User: Which surface of the target does this nanobody cover? The target is an RNA polymerase sigma-70 factor from Cytophagales, possibly just one domain of it.

Target sequence: MKPIDDNALYEKVKNGDLAAYEQIFKFHYPGISRYAASIVRDLTIGEEIAQEVLMYIWEKRHQINLNTSLKAYIYSSVKNKCINYIKLELPKLQSTTDLEQISSFTSSGMTTDDTELLKKKIQYAIDQLPEKCRNIFVLSRYGGLTYAEIAEDLEISVKTVENQMSIALKKLKESLSEELKEYRIK

Starting nanobody: EVQLVESGGGVVQPGRSLRLSCAASGFTFTDYVMHWVRQAPGKGLEWIGNIFIKLLIKYNPSLKSLVTISRDDSTNTLYLQMNSLRAEDTAIYYCARSPLRYFFSPGNLGLLDYWGKGTLVTVSS

Backbone model:
């Protein structure tokens, strides 16, 4: 998908241009859905959070002042909603049995093609990363944030972001060594 | 003033398809979630689905395979396409709206702030 000019499209959105809004939606929705789903560990909830953030941009188009890029605003909003979801819903799901059942459902055997099996293996490897490096990896690869943006958002140094990404990539390479021979993971 | 006017109802044979329309006026159509709701004779209200933009539509899971919701923002018109109609689809069909913030509260009919008068669909041989 070709890059879009977020700022130019958003100026049109502020003036009620629904076609410009639909371009923003189509471009950002896949990435922020995967980002949200990875954080909350639930595809359906992640999709709903992504949709809610994008709807808010239309609803409040006359009130939002962007001091940063639209992309940064969207991903920060998605992150904040994911954190709020975890705070409100995680106590309801924190029984060990509930967490084991959720993990069991995601790993249960089903008829899959090789592409679907690879997606599950990759997601499982990401889920097994230590929390700090997993969060940074997801923000970079699914969120599309630069290391400087991640550093600012998490209130850590850029060097720390670089170190955590290195740790995440090393662990993923180790977990997915056979799959990496066949599919390049950049 | 806000107006929602349904049309396209009538008598249809089982197995046929029917498209309902809802003409909206008196508000900025693109600022609201639009809904379809129906009420069969002697029954309560049943939410069918809602739509914000063509990319964001939610359906009652029990009706999802039977209906398609769409909207034309250039004519301020909401549509309900119903396929393979059965006698149990006989109902009054209502168009309604809600503020955008309630898109994720589907089926909470108390959040629908304006309703049309409805259009009767009778599925009968």

Advisor: It covers a mostly helical face. The target's Leu18, Tyr21, Phe25, Met55 and Trp58 offer hydrophobic surface, accompanied by the polar or charged Glu22, Lys26, Glu48, Gln51, Glu52, Glu59 and, in a loop, Arg61. Numbering is sequential along each chain and follows no antibody scheme. Every structure and outcome here is a computed view of the interface, not a laboratory measurement.

User: How's binding affected by p.Arg101His?

Advisor: It isn't, really, according to the prediction. In the binder's CDR3, Arg101 only grazes target Glu59, whereas histidine forms a hydrogen bond with it. That bond may simply make up for giving up a positive charge near an acid. The starting design remains the baseline.

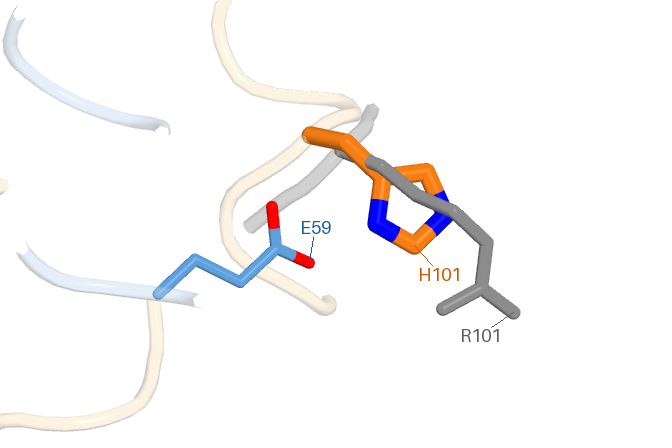
Close-up of p.Arg101His near target Glu59, with the old side chain gray, the new one orange and the target blue. The close-ups each come from a single predicted structure, whose polar contacts are dashed; the text follows the consensus of the predictions, so the two can differ.

User: Verdict on p.Thr30Phe?

Advisor: Neutral, as modelled. Thr30 in the binder's CDR1 makes a backbone hydrogen bond to target Trp58, and phenylalanine rests against that tryptophan instead. The exchange appears to be an even one, so the baseline stays.

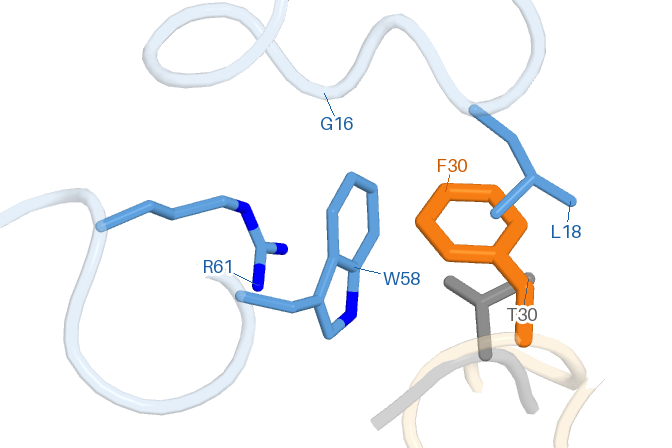
The p.Thr30Phe site with target Gly16, Leu18, Trp58 and Arg61.

User: Would you expect p.Thr30Val to loosen this binder's hold on the target?

Advisor: No, it is predicted to tighten it. Where threonine offers the backbone hydrogen bond, valine nestles against target Trp58. It keeps threonine's branched shape but has a methyl in place of the hydroxyl, which plausibly suits the neighbouring aromatic ring. This mutant becomes the baseline.

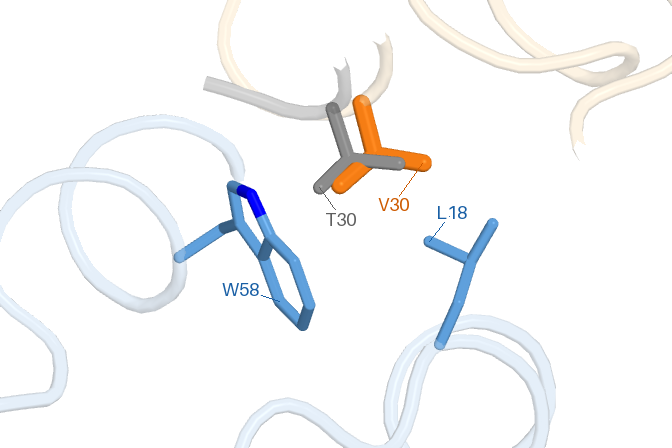
The p.Thr30Val site beside target Leu18 and Trp58.

User: Does p.Val30Tyr hurt the binder's binding?

Advisor: No, predicted binding is essentially unchanged. Tyrosine keeps valine's contact with target Trp58 and also reaches target Leu18. The site evidently has room for this ring, but the extra reach brings no clear advantage, and the binder keeps Val30.

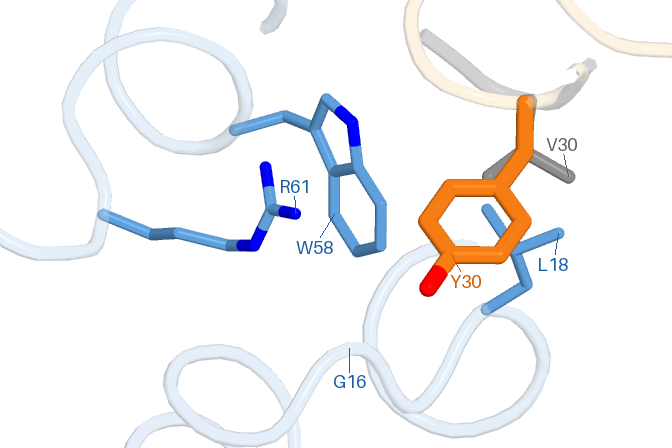
A view of p.Val30Tyr among target Gly16, Leu18, Trp58 and Arg61.

User: Does p.Phe52Trp improve binding to the target?

Advisor: No, it's computed to be roughly neutral. The binder's Phe52, in CDR2, lies against target Tyr21, Met55 and Trp58. Tryptophan meets the same residues, while binder Val30 picks up target Leu18. Either aromatic side chain seems able to cover this hydrophobic patch. Phenylalanine stays.

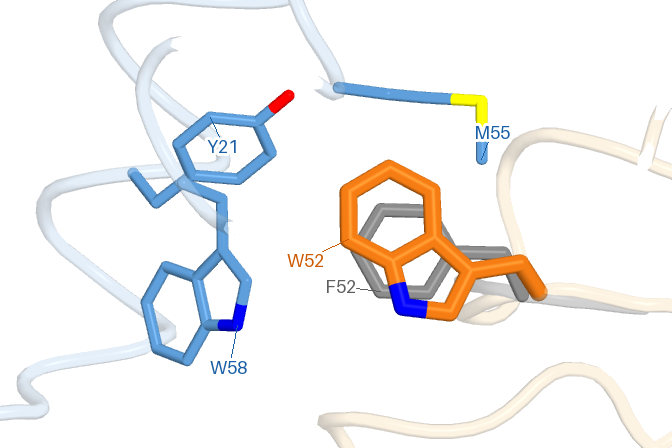
A view of p.Phe52Trp with target Tyr21, Met55 and Trp58.

User: How's binding affected by p.Phe52Ile?

Advisor: Negatively, and by a large margin in the prediction. Phenylalanine sits against target Tyr21, Met55 and Trp58, but the isoleucine mutant cannot be placed reliably on the target, so its contacts are unknown. Hydrophobicity alone is apparently not enough: a smaller, branched side chain probably cannot stand in for a broad, flat ring. The baseline is unchanged.

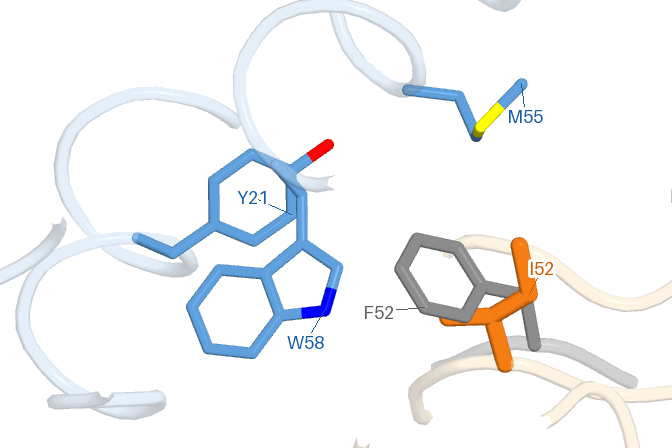
Close-up of p.Phe52Ile with target Tyr21, Met55 and Trp58.

User: Verdict on p.Leu100Glu?

Advisor: Strongly detrimental to predicted binding. Leu100 in the binder's CDR3 leans on target Met55 and Glu59, and with glutamate no dependable binding arrangement emerges. A likely reason is that the carboxylate is a poor partner for the nonpolar methionine and is repelled by the target's glutamate. Leucine stays.

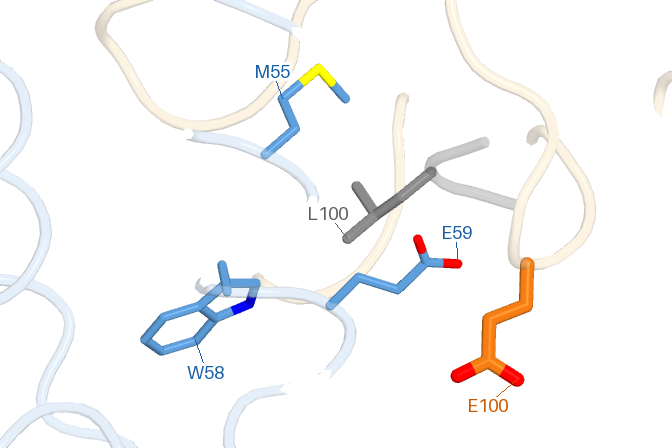
The p.Leu100Glu mutant laid onto the baseline's pose, with target Met55, Trp58 and Glu59.

User: Would you expect p.Asp31Met to loosen the hold?

Advisor: Yes, the modelled hold loosens greatly. In the baseline, Asp31 of CDR1 forms a salt bridge with target Arg61 and a hydrogen bond to target Trp58. The mutant's position on the target is uncertain. Methionine has no charge to pair with arginine, which suggests that these polar links help anchor the loop. Aspartate is retained.

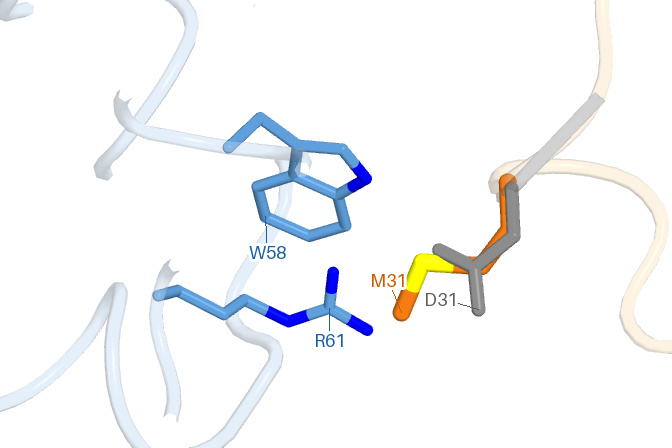
The p.Asp31Met mutant laid onto the baseline's pose, with target Trp58 and Arg61.

User: Does p.Val30Trp hurt binding?

Advisor: Yes, it hurts predicted binding. Like valine, tryptophan touches target Trp58, and it makes a backbone hydrogen bond there too, so the contacts don't explain the decline. Since tyrosine is tolerated, rings as such are not the problem, though the larger indole may be awkward to accommodate. The baseline keeps valine.

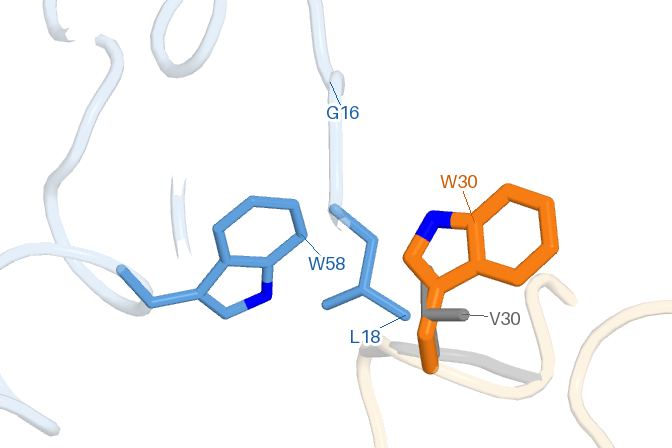
Close-up of p.Val30Trp, with the old binder laid onto the new pose beside target Gly16, Leu18 and Trp58.

User: Does p.Lys58Ser improve binding to the target?

Advisor: No, it is predicted to make binding much worse. The binder's Lys58, in CDR2, only brushes target Glu48, and serine has no consistent contact with the target. So faint a contact doesn't account for so large a loss, although the long, positive lysine may supply useful attraction toward that acid. Lysine stays.

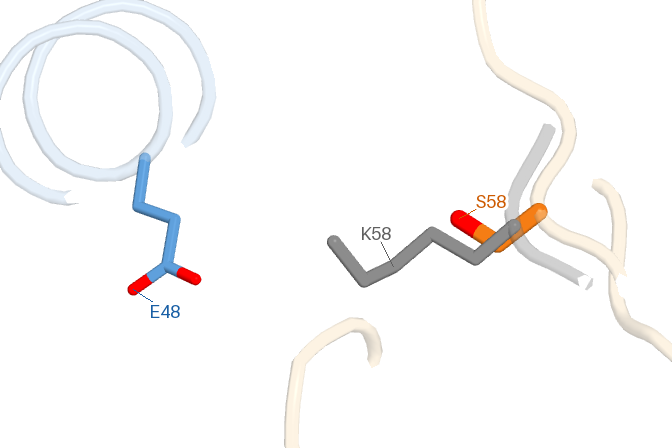
The p.Lys58Ser site with target Glu48.

User: How's binding affected by p.Phe52Met?

Advisor: Negatively, in the prediction. Methionine still meets target Met55 and Trp58 but loses target Tyr21. Elsewhere, the binder's Leu56, Leu100 and Phe103 all lose touch with target Met55, while binder Lys54 gains packing and a salt bridge with target Glu22. Taken with the tryptophan and isoleucine mutants, this suggests that an aromatic ring at binder position 52 helps seat the surrounding loops. The baseline stands.

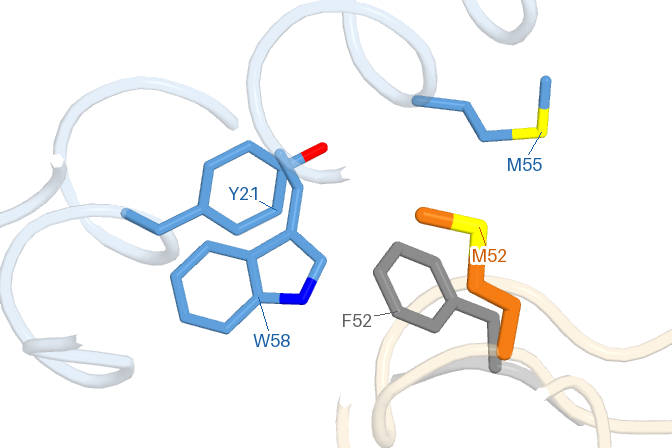
The p.Phe52Met site among target Tyr21, Met55 and Trp58.

User: Verdict on p.Phe104His?

Advisor: Beneficial, as computed. Phe104 in the binder's CDR3 contacts target Glu48, Gln51, Glu52 and Met55, a largely polar setting for a nonpolar ring. Histidine gives up the methionine, keeps the others and adds a hydrogen bond to target Gln51. A ring that can both pack and hydrogen-bond probably matches this spot better. The mutation joins Val30 in the new baseline.

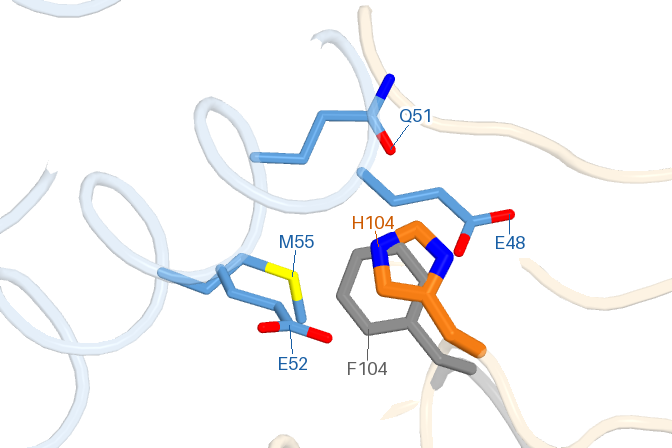
Close-up of p.Phe104His with target Glu48, Gln51, Glu52 and Met55.

User: Would you expect p.Lys54Ser to loosen the hold?

Advisor: No, the expected hold is about the same. In this baseline, Lys54 of CDR2 forms a salt bridge with target Glu22, which serine scarcely reaches. The bridge seems dispensable, perhaps because pairing the charges gains little over leaving them in water. The baseline keeps lysine.

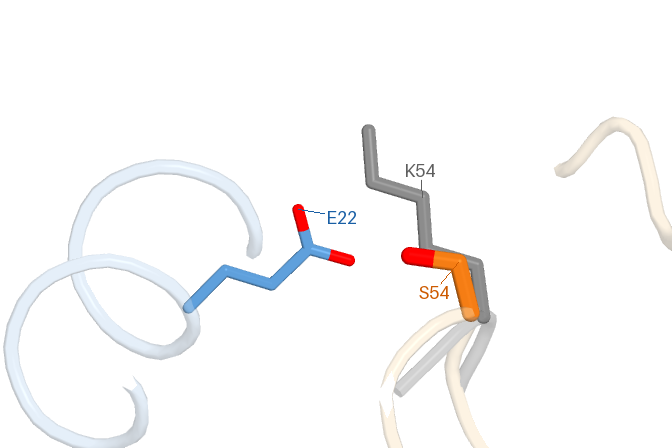
A view of p.Lys54Ser near target Glu22.

User: Does p.Lys54Ile hurt binding?

Advisor: Yes, modelled binding suffers. The salt bridge to target Glu22 disappears, and isoleucine finds no lasting contact with the target. Serine also lacks the bridge without a penalty, so that loss alone is an unlikely cause. Isoleucine's branched, nonpolar side chain may suit the loop or its polar surroundings poorly. Lysine stays again.

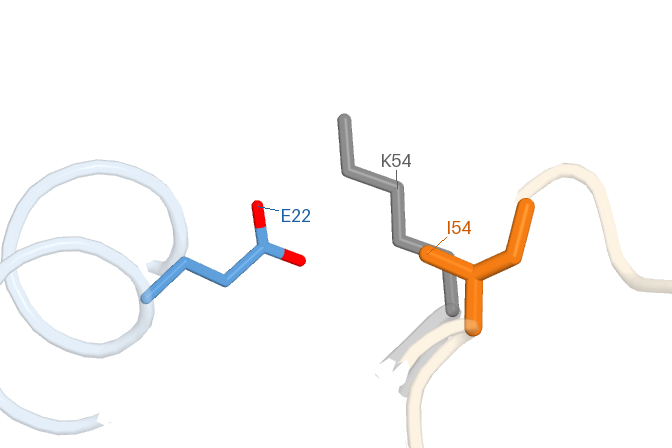
A view of p.Lys54Ile near target Glu22.

User: Does p.Ile53Leu improve binding to the target?

Advisor: Yes, by the prediction. Ile53 in the binder's CDR2 sits against target Tyr21 and Phe25. Leucine keeps the tyrosine and trades the phenylalanine for target Leu18 and Trp58. The two side chains are the same size, so the gain probably comes from shape, with branching farther from the backbone fitting this hydrophobic patch better. Leu53 enters the baseline.

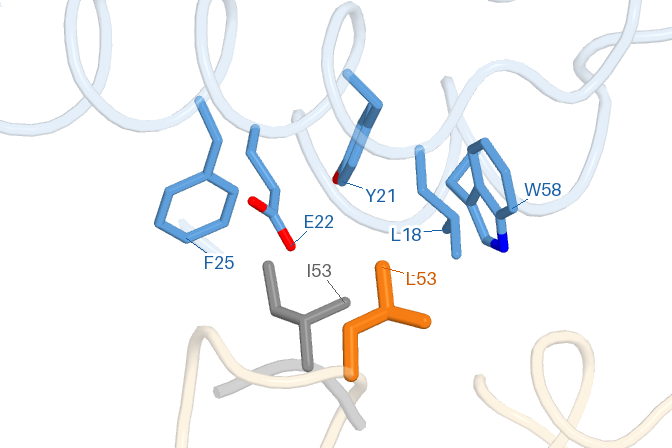
The p.Ile53Leu site with target Leu18, Tyr21, Glu22, Phe25 and Trp58.

User: How's binding affected by p.Val33Tyr?

Advisor: Negatively, with a large predicted loss. Val33 in the binder's CDR1 just skims target Met55, whereas tyrosine presses against it. Binder Phe103 gains contact with target Glu52, and binder His104 gains a hydrogen bond to the same glutamate. However, that histidine loses its bond to target Gln51, binder Leu100 leaves target Met55, and binder Lys58 loses the salt bridge it makes with target Glu48 in this baseline. The added bulk probably pushes its neighbours out of place, and the mutation is not kept.

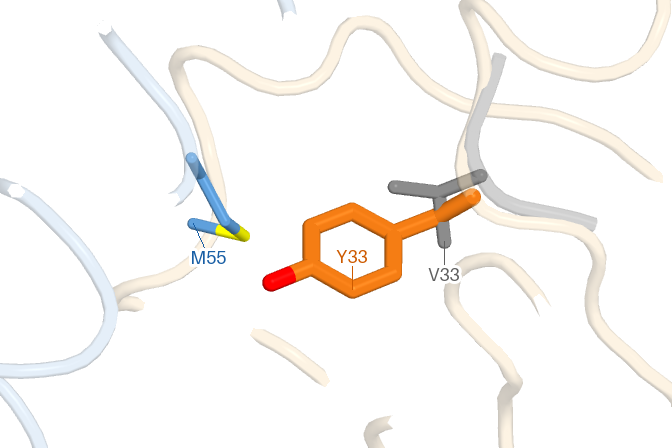
Close-up of p.Val33Tyr beside target Met55.

User: Which design comes out best overall?

Advisor: The one carrying p.Thr30Val + p.Ile53Leu + p.Phe104His. Its predicted binding is far better than the starting nanobody's, and its interface is modelled with confidence.

Final nanobody: EVQLVESGGGVVQPGRSLRLSCAASGFTFVDYVMHWVRQAPGKGLEWIGNIFLKLLIKYNPSLKSLVTISRDDSTNTLYLQMNSLRAEDTAIYYCARSPLRYFHSPGNLGLLDYWGKGTLVTVSS

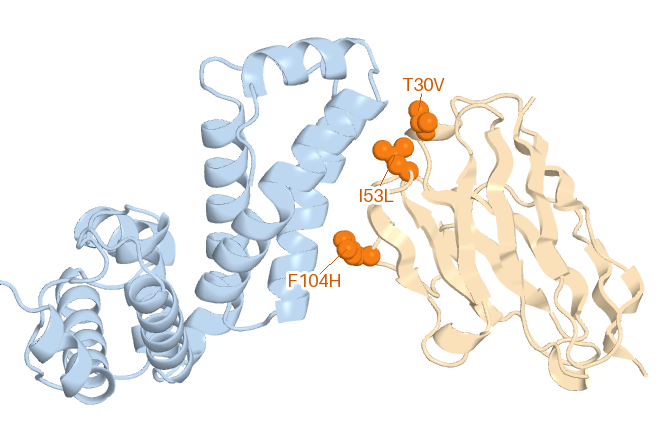
The whole final complex, with the target pale blue, the binder pale orange and the side chains that differ from the start as orange spheres.

User: What does this target want from a binder?

Advisor: The predictions favor well-fitted hydrophobic side chains over the target's Leu18, Tyr21, Met55 and Trp58. On the binder, that means an aromatic ring at 52, leucine rather than isoleucine at 53, leucine at 100, and valine at 30, where tyrosine does about as well. The binder's Leu55 and Leu56 cover target Phe25, and its Phe103 meets target Met55, though no mutant tests those positions.

Around that patch, they favor polar partners: binder Asp31 for target Arg61, binder Lys58 for target Glu48, and binder His104 for target Gln51. There is more freedom at binder position 54, which takes lysine or serine, and at 101, which takes arginine or histidine.

The binder changes they disfavor are isoleucine or methionine at 52, glutamate at 100, methionine at 31, serine at 58, isoleucine at 54, and the bulk of tryptophan at 30 or tyrosine at 33. Matching the target's local shape and polarity does more for predicted binding than simply adding contacts.